Student: The target is the toxin CcdB from Myxococcota, with this sequence: MAQFDVYKNVRGGKFSLLLDVQTDLLARLATRVVVPMATVKQYGATPISRLNPIFKIQGARYVLVFQELAAIEANGLGEQVGTLAAHRAELVAALDLLLTGI

The starting binder is: SFRDRFPSDEAAREFRELLTSFAEDLARLSGEDSPELAAQVVERFARRRRAFARKFGIERSKDAGENFDAPASVLKKLAANPEIFAALASRLLS

Predicted structure:
């Protein structure tokens, strides 16, 4: 389980995938911090460019909704379906934007 | 890197101090049962973040959303969830 791995959301619904943004320094916590992901089709709203980047996972395009990040128990993470670690710079920029506003 | 978000070493250093102050406020809050105190901590950080942007001439991102600067919901999440704050800030404060 590494930062920016992508999992199925065991609750399902519009946010069918979860991006794990928990740092390795905090891997001992009982909870994981996740960014919810919805397909472009199901999201429906106009994505906010830097807070809502779009990536393809298993052939479908997903919007990452950083402003809806949440802490969940690890049992909310299903099967791993991929990783976005190759896009670390863009993902970290979105996390930084939540703190800095700039 | 975090430094790249800012126009200068001075700006990055000052924001890190601001963030450290917020972290200290959140730590004092964690033993308290006071929604009013939590709201004051969030409002203080939000005000200081706006003042920081003005001091360094930093424009807020339009693409962060119509009113991302008013992300009371995100900042309230940080005050209520130390694990969320840690996930966002630990890289920057370590």
């Amino acid at each position: 389980m590494a930062q920016f791995d992508v999992y199925k959301n065991v609750r399902g619904g519009k946010f069918s995938l979860l991006l794990d943004v928990q740092t390795d320094l905090l891997a001992r916590l009982a909870t994981r911090v996740v960014v919810p992901m919805a397909t472009v089709k199901q999201y429906g709203a106009t994505p906010i460019s830097r807070l809502n980047p779009i990536f393809k996972i298993q052939g479908a395009r997903y919007v990452l909704v950083f402003q809806e990040l949440a802490a969940i128990e690890a049992n909310g993470l299903g099967e791993q379906v991929g990783t976005l670690a190759a896009h670390r710079a863009e993902l970290v920029a979105a996390l930084d934007l939540l703190l800095t506003g700039i | 890197s975090f430094r790249d978000r800012f126009p200068s070493d001075e700006a990055a250093r000052e924001f890190r101090e601001l963030l450290t102050s917020f972290a200290e406020d959140l730590a004092r809050l964690s033993g308290e049962d006071s929604p009013e105190l939590a709201a004051q901590v969030v409002e203080r950080f939000a005000r200081r973040r706006r003042a920081f942007a003005r001091k360094f001439g930093i424009e807020r991102s339009k693409d962060a959303g119509e009113n991302f600067d008013a992300p009371a919901s995100v900042l309230k999440k940080l005050a209520a969830n130390p694990e969320i704050f840690a996930a966002l800030a630990s890289r920057l404060l370590s």

Tutor: All structures and effects on binding discussed here are computed predictions, not measurements.

Student: Binder Phe6 rests against target Ile102. Would p.Phe6Tyr change predicted binding?

Tutor: Yes, it is far weaker, with no reliable placement of the binder. The added hydroxyl may be unwelcome in a greasy contact.

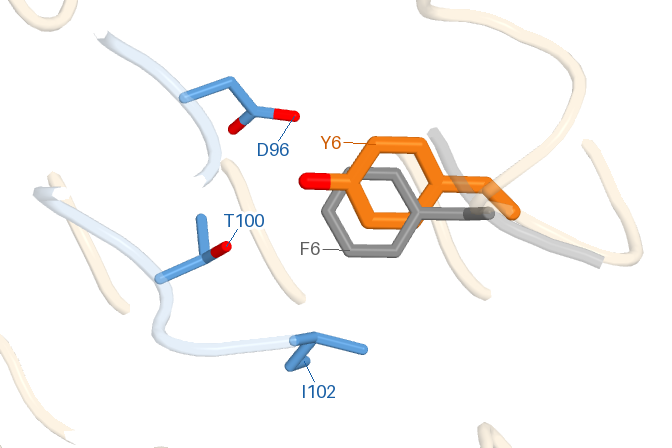
p.Phe6Tyr near Asp96, Thr100 and Ile102, with the old side chain gray, the new one orange and target residues blue. Only one of the repeated predictions is pictured each time, with dashes for its possible hydrogen bonds; the text goes by what most predictions agree on, which may be fewer bonds.

Student: Binder Ala64 touches target Leu97, and binder Glu83 touches target Ala71. True or false: p.Ala64Ile with p.Glu83Lys weakens predicted binding.

Tutor: True, greatly, and the docking becomes uncertain. Added bulk or reversed charge could be responsible.

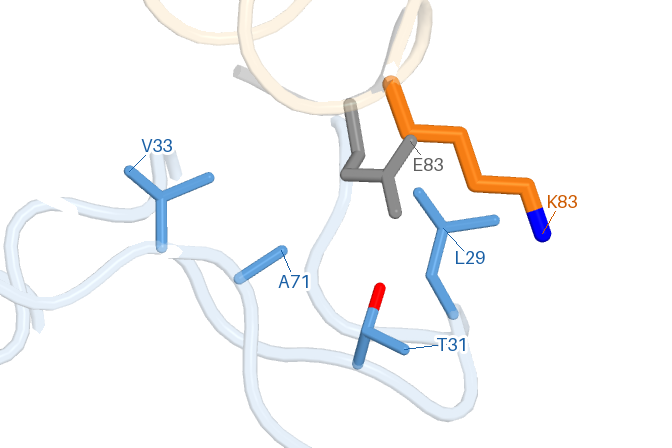
p.Glu83Lys near target Leu29, Thr31, Val33 and Ala71.

Student: Binder Leu92 grazes target Asp96 and Leu99. Is binding lost with p.Leu92His?

Tutor: No, it is predicted to be preserved. Histidine hydrogen-bonds to Asp96, perhaps just offsetting the lost leucine. The baseline, our best design so far, stays unchanged.

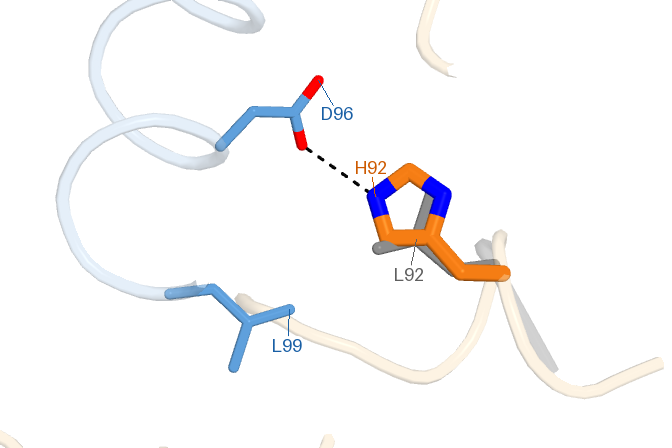
p.Leu92His near target Asp96 and Leu99.

Student: Binder Arg5 lies against target Ala93 and forms a salt bridge with Asp96. Would p.Arg5Glu, together with p.Leu92Phe at that lightly touching position, alter binding?

Tutor: Yes, predicted binding is much weaker, with no settled arrangement. Glutamate would plausibly repel Asp96, though phenylalanine may contribute.

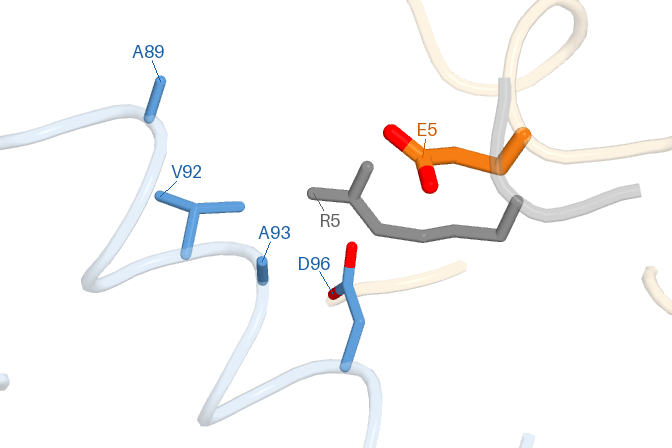
p.Arg5Glu overlaid on the baseline near target Ala89, Val92, Ala93 and Asp96.

Student: Binder Leu78 just brushes target Leu99. True or false: p.Leu78Arg makes a weaker binder.

Tutor: True, far weaker in the prediction, and no convincing complex emerges. A charge is probably costly beside that hydrophobic residue.

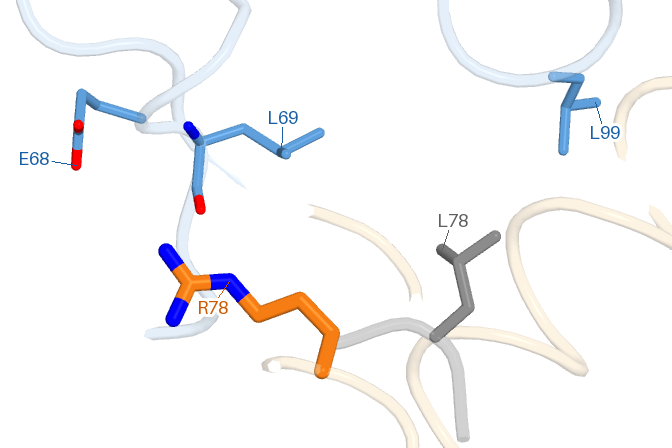
p.Leu78Arg overlaid on the baseline near target Glu68, Leu69 and Leu99.

Student: Binder Arg49 hydrogen-bonds to the backbone of target Leu98 and Leu99, and leans on Leu99 and Thr100. Is binding lost with p.Arg49Met?

Tutor: Yes, predicted binding declines steeply, leaving the binder's position unclear. Methionine is long, but its side chain cannot donate hydrogen bonds, which suggests those bonds matter.

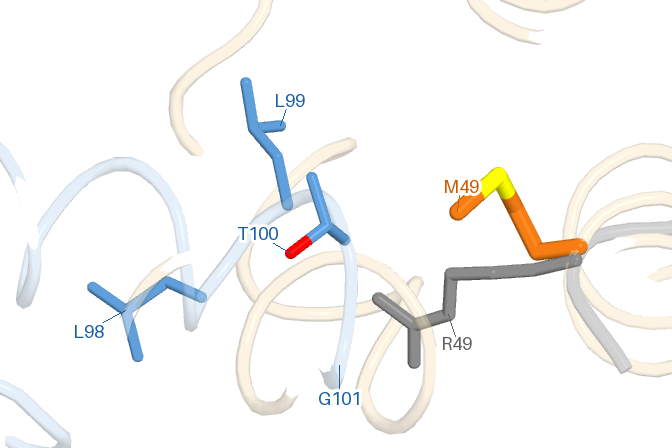
p.Arg49Met overlaid on the baseline near target Leu98, Leu99, Thr100 and Gly101.

Student: Binder Arg60 hardly reaches target Gly101. Would p.Arg60Asp make any difference?

Tutor: Yes, modelled binding is far weaker, without a dependable fit. So faint a contact doesn't explain that, though an acid might be repelled by the target's nearby C-terminal carboxylate.

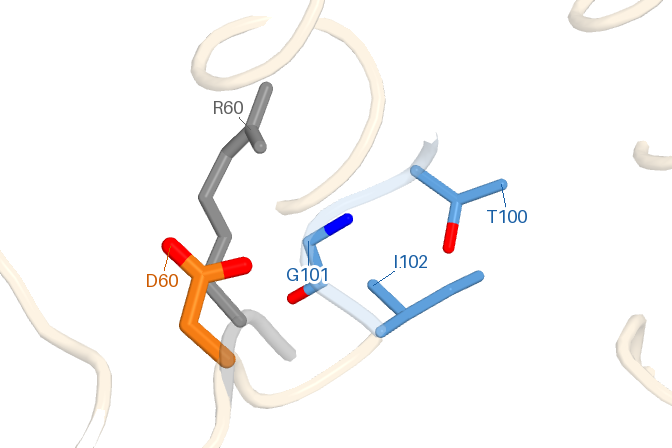
p.Arg60Asp near target Thr100, Gly101 and Ile102.

Student: Binder Pro71 and Ser73, in the third helix, make no lasting target contact. True or false: p.Pro71Gln with p.Ser73Arg weakens binding.

Tutor: False, predicted binding strengthens. Gln71 grazes target Leu97 and Gly101, while Arg73 forms a salt bridge with target Glu68. That pairing may help, as may removing a helical proline, but their shares are unknown. Both swaps enter the baseline.

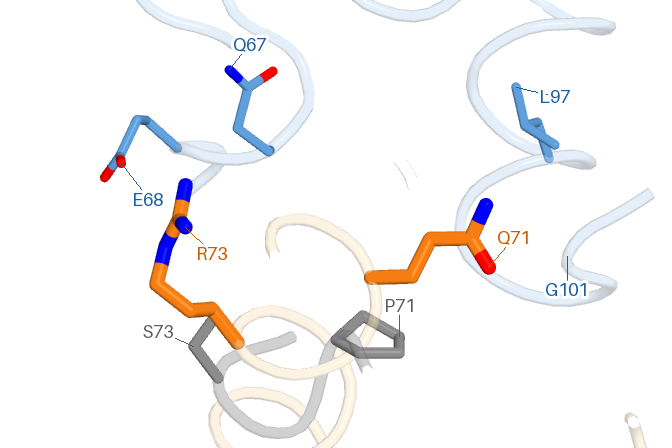
p.Pro71Gln and p.Ser73Arg near target Gln67, Glu68, Leu97 and Gly101.

Student: Binder Glu66 sits against target Ile48, and binder Leu92 still skims Asp96 and Leu99. Is binding lost with p.Glu66Met plus p.Leu92Ala?

Tutor: Yes, predicted binding falls sharply. Met66 instead meets target Leu51, Leu97 and Leu98, while Ala92 loses touch. Binder Arg5 leaves target Ala93, and binder Asn67 leaves Ile48. The new greasy contacts may come at the cost of the surrounding fit.

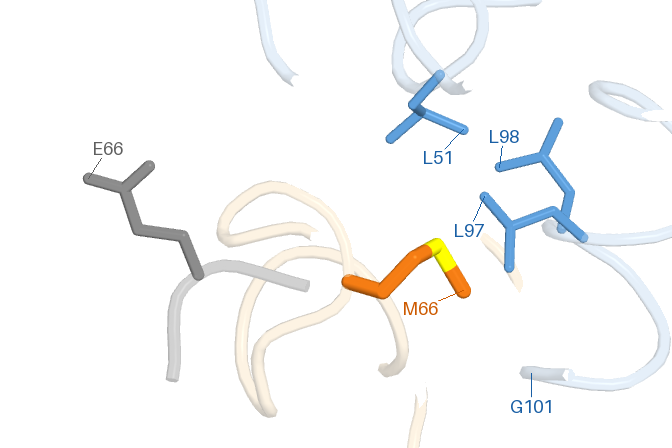
p.Glu66Met near target Leu51, Leu97, Leu98 and Gly101, with the old binder overlaid on the new pose.

Student: In the baseline, binder Phe2 touches target Thr100, and binder Leu78 barely meets Leu99. Would p.Phe2Val with p.Leu78Met change binding?

Tutor: Yes, it is predicted to be stronger. Val2 has no steady contact, but Met78 nestles against Leu99. Binder Val74 also gains target Leu69, and binder Arg91 gains Val92. Flexible, uncharged methionine may suit this spot, although neither swap appears alone. Both are kept.

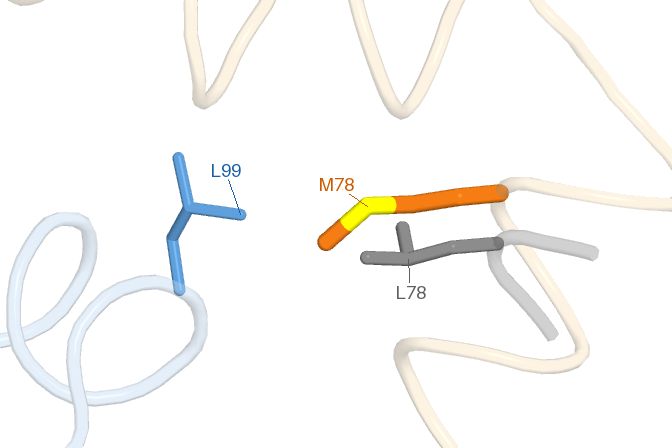
p.Leu78Met beside target Leu99.

Student: Binder Arg49 now bonds to target Leu99's backbone and touches Thr100, while binder Glu83 brushes target Thr31 and Val33. True or false: p.Arg49Leu with p.Glu83Ile weakens binding.

Tutor: True, predicted binding is much weaker and the docking unresolved. Leucine cannot supply arginine's hydrogen bond, which might suffice, but Ile83 could also hurt.

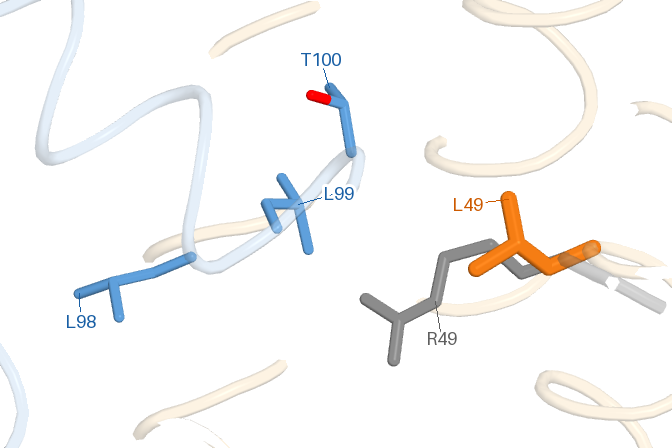
p.Arg49Leu overlaid on the baseline near target Leu98, Leu99 and Thr100.

Student: Binder Leu19 touches target Leu99. Binder Gln71 now hydrogen-bonds to target Leu97's backbone and lies against Leu98. Is binding lost with p.Leu19Ile plus p.Gln71His?

Tutor: Yes, computed binding drops a long way. Ile19 keeps Leu99, but His71 rests on target Gly101 without the backbone bond, and binder Val74 loses target Gln67. Histidine may lack glutamine's reach, though isoleucine's branching could matter too.

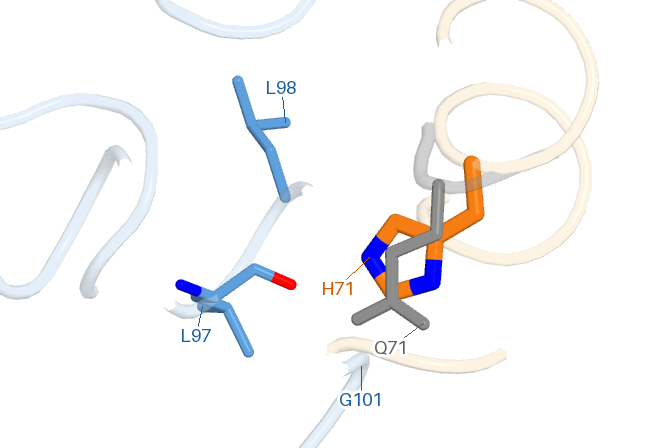
p.Gln71His near target Leu97, Leu98 and Gly101.

Student: Binder Arg49 holds target Leu99's backbone, and binder Leu92 now presses on that same residue. Would p.Arg49Ala with p.Leu92Met shift binding?

Tutor: Yes, it is predicted to be far weaker, with no trustworthy placement. Losing arginine's bond is again a likely cause, and methionine's part is unknown.

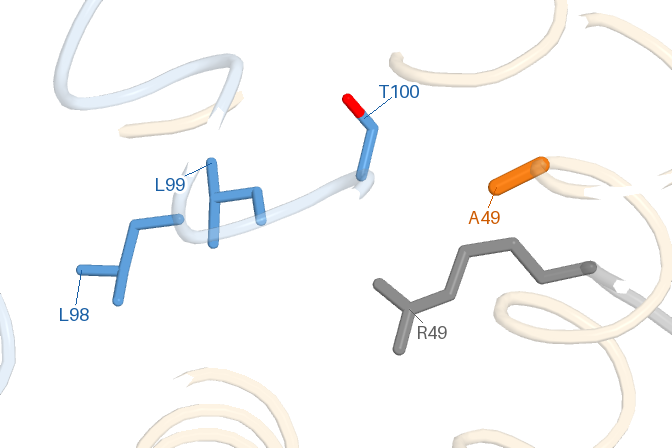
p.Arg49Ala near target Leu98, Leu99 and Thr100.

Student: Binder Leu88 sits among target Leu69, Leu95 and Leu98. True or false: p.Leu88Tyr, with p.Arg49Val at the backbone-bonding position, weakens binding.

Tutor: True, severely in the prediction, and no clear complex forms. Tyrosine may crowd the leucines, but every mutant lacking Arg49 fares this badly, so we can't single it out.

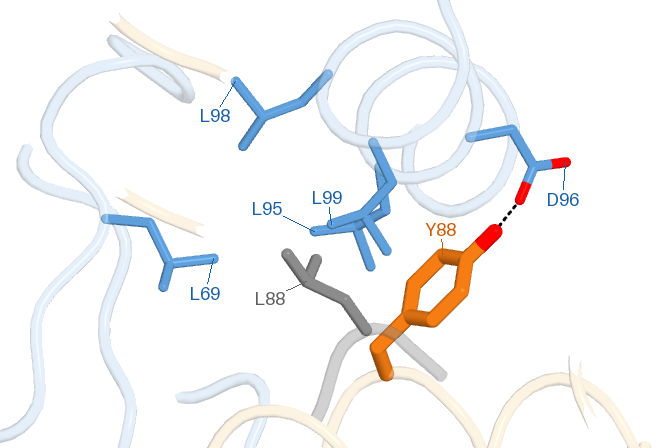
p.Leu88Tyr near target Leu69, Leu95, Asp96, Leu98 and Leu99.

Student: Binder Asn67 lightly touches target Leu51 and Leu97. Is binding lost with p.Asn67Ile?

Tutor: No, the prediction shows a gain. Ile67 settles against Leu97, where a hydrophobic side chain probably fits better than an amide. Binder Phe15 gains target Leu99 and binder Gln71 bonds to Leu98's backbone, although Arg49 slips off Thr100. This mutant becomes the baseline.

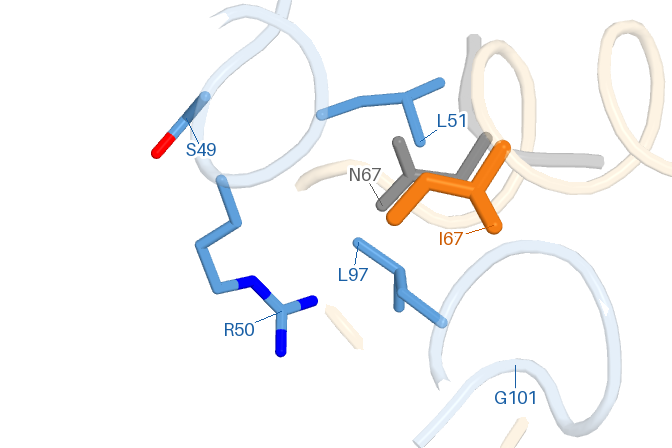
p.Asn67Ile near target Ser49, Arg50, Leu51, Leu97 and Gly101.

Student: Binder Ile58 lies against target Ile102. Would p.Ile58Gln affect binding?

Tutor: Yes, predicted binding is much weaker. Gln58 still touches Ile102, but binder Arg49 switches its backbone bond from target Leu99 to Thr100. Binder Met78 loses Leu99, and Arg5 loses Ala93. A polar group here seems to unsettle the wider fit.

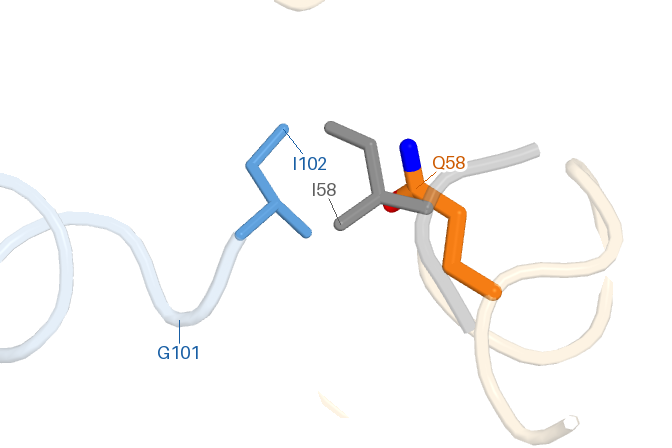
p.Ile58Gln near target Gly101 and Ile102.

Student: Binder Asp9 has no regular target contact, and binder Ala89 grazes target Leu99. True or false: p.Asp9Pro with p.Ala89Met weakens binding.

Tutor: True, by a large predicted margin. Neither new residue holds the target, yet binder Arg49 loses its bond to Leu99, and target Leu95 trades binder Leu88 for Arg91. The cause may be indirect, with proline or added bulk shifting the binder's helices.

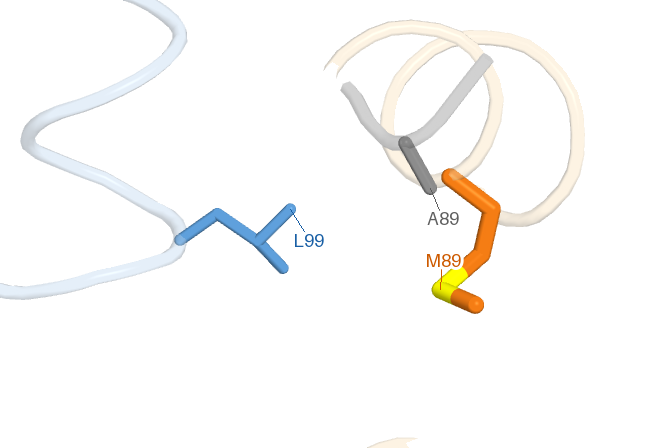
p.Ala89Met near target Leu99.

Student: Binder Glu83 now hydrogen-bonds to target Thr31. Is binding lost with p.Glu83Pro?

Tutor: Yes, modelled binding declines heavily. Pro83 only skims Thr31 and Val33, and binder Arg73 loses its salt bridge with target Glu68. Proline removes the hydrogen bond and may distort the fourth helix.

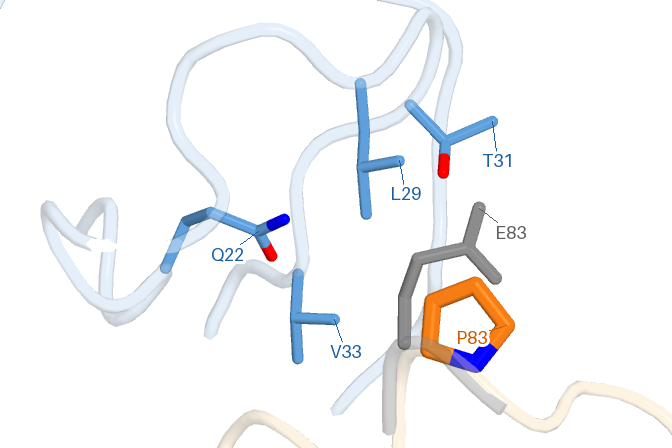
p.Glu83Pro near target Gln22, Leu29, Thr31 and Val33.

Student: Which design comes out best overall?

Tutor: The one carrying p.Phe2Val, p.Asn67Ile, p.Pro71Gln, p.Ser73Arg and p.Leu78Met. It is predicted to bind far better than the start, with a confidently modelled interface: SVRDRFPSDEAAREFRELLTSFAEDLARLSGEDSPELAAQVVERFARRRRAFARKFGIERSKDAGEIFDAQARVLKKMAANPEIFAALASRLLS

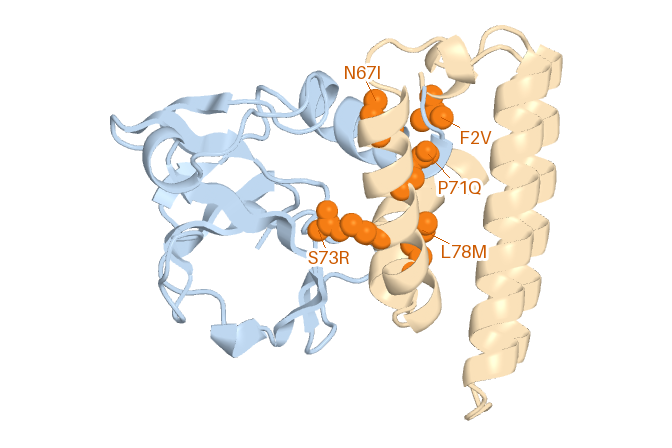
The final complex, with the target pale blue, the binder pale orange and the changed side chains as orange spheres.

Student: What does this target want from a binder?

Tutor: The predictions favor hydrophobic cover for its C-terminal end. Binder Ile67 meets target Leu97, while binder Phe15, Leu19, Met78 and Leu92 surround Leu99, and Phe6 and Ile58 cover Ile102. Binder Val74 and Leu88 lie against target Leu69 and Leu98, and binder Ile84 and Ala87 against target Val33.

They also favor long hydrogen-bond donors, Arg49 and Gln71, reaching the target's backbone at Leu98 and Leu99. Around these, binder Arg5 and Arg91 pair with target Asp96, binder Arg73 with target Glu68, and binder Glu83 bonds to target Thr31.

They argue against nonpolar replacements for Arg49, added polarity at binder positions 6 and 58, arginine at 78, aspartate at 60 and proline at 83. An acid at 5 and a bulky ring at 88 look risky too, although both appear only alongside other swaps.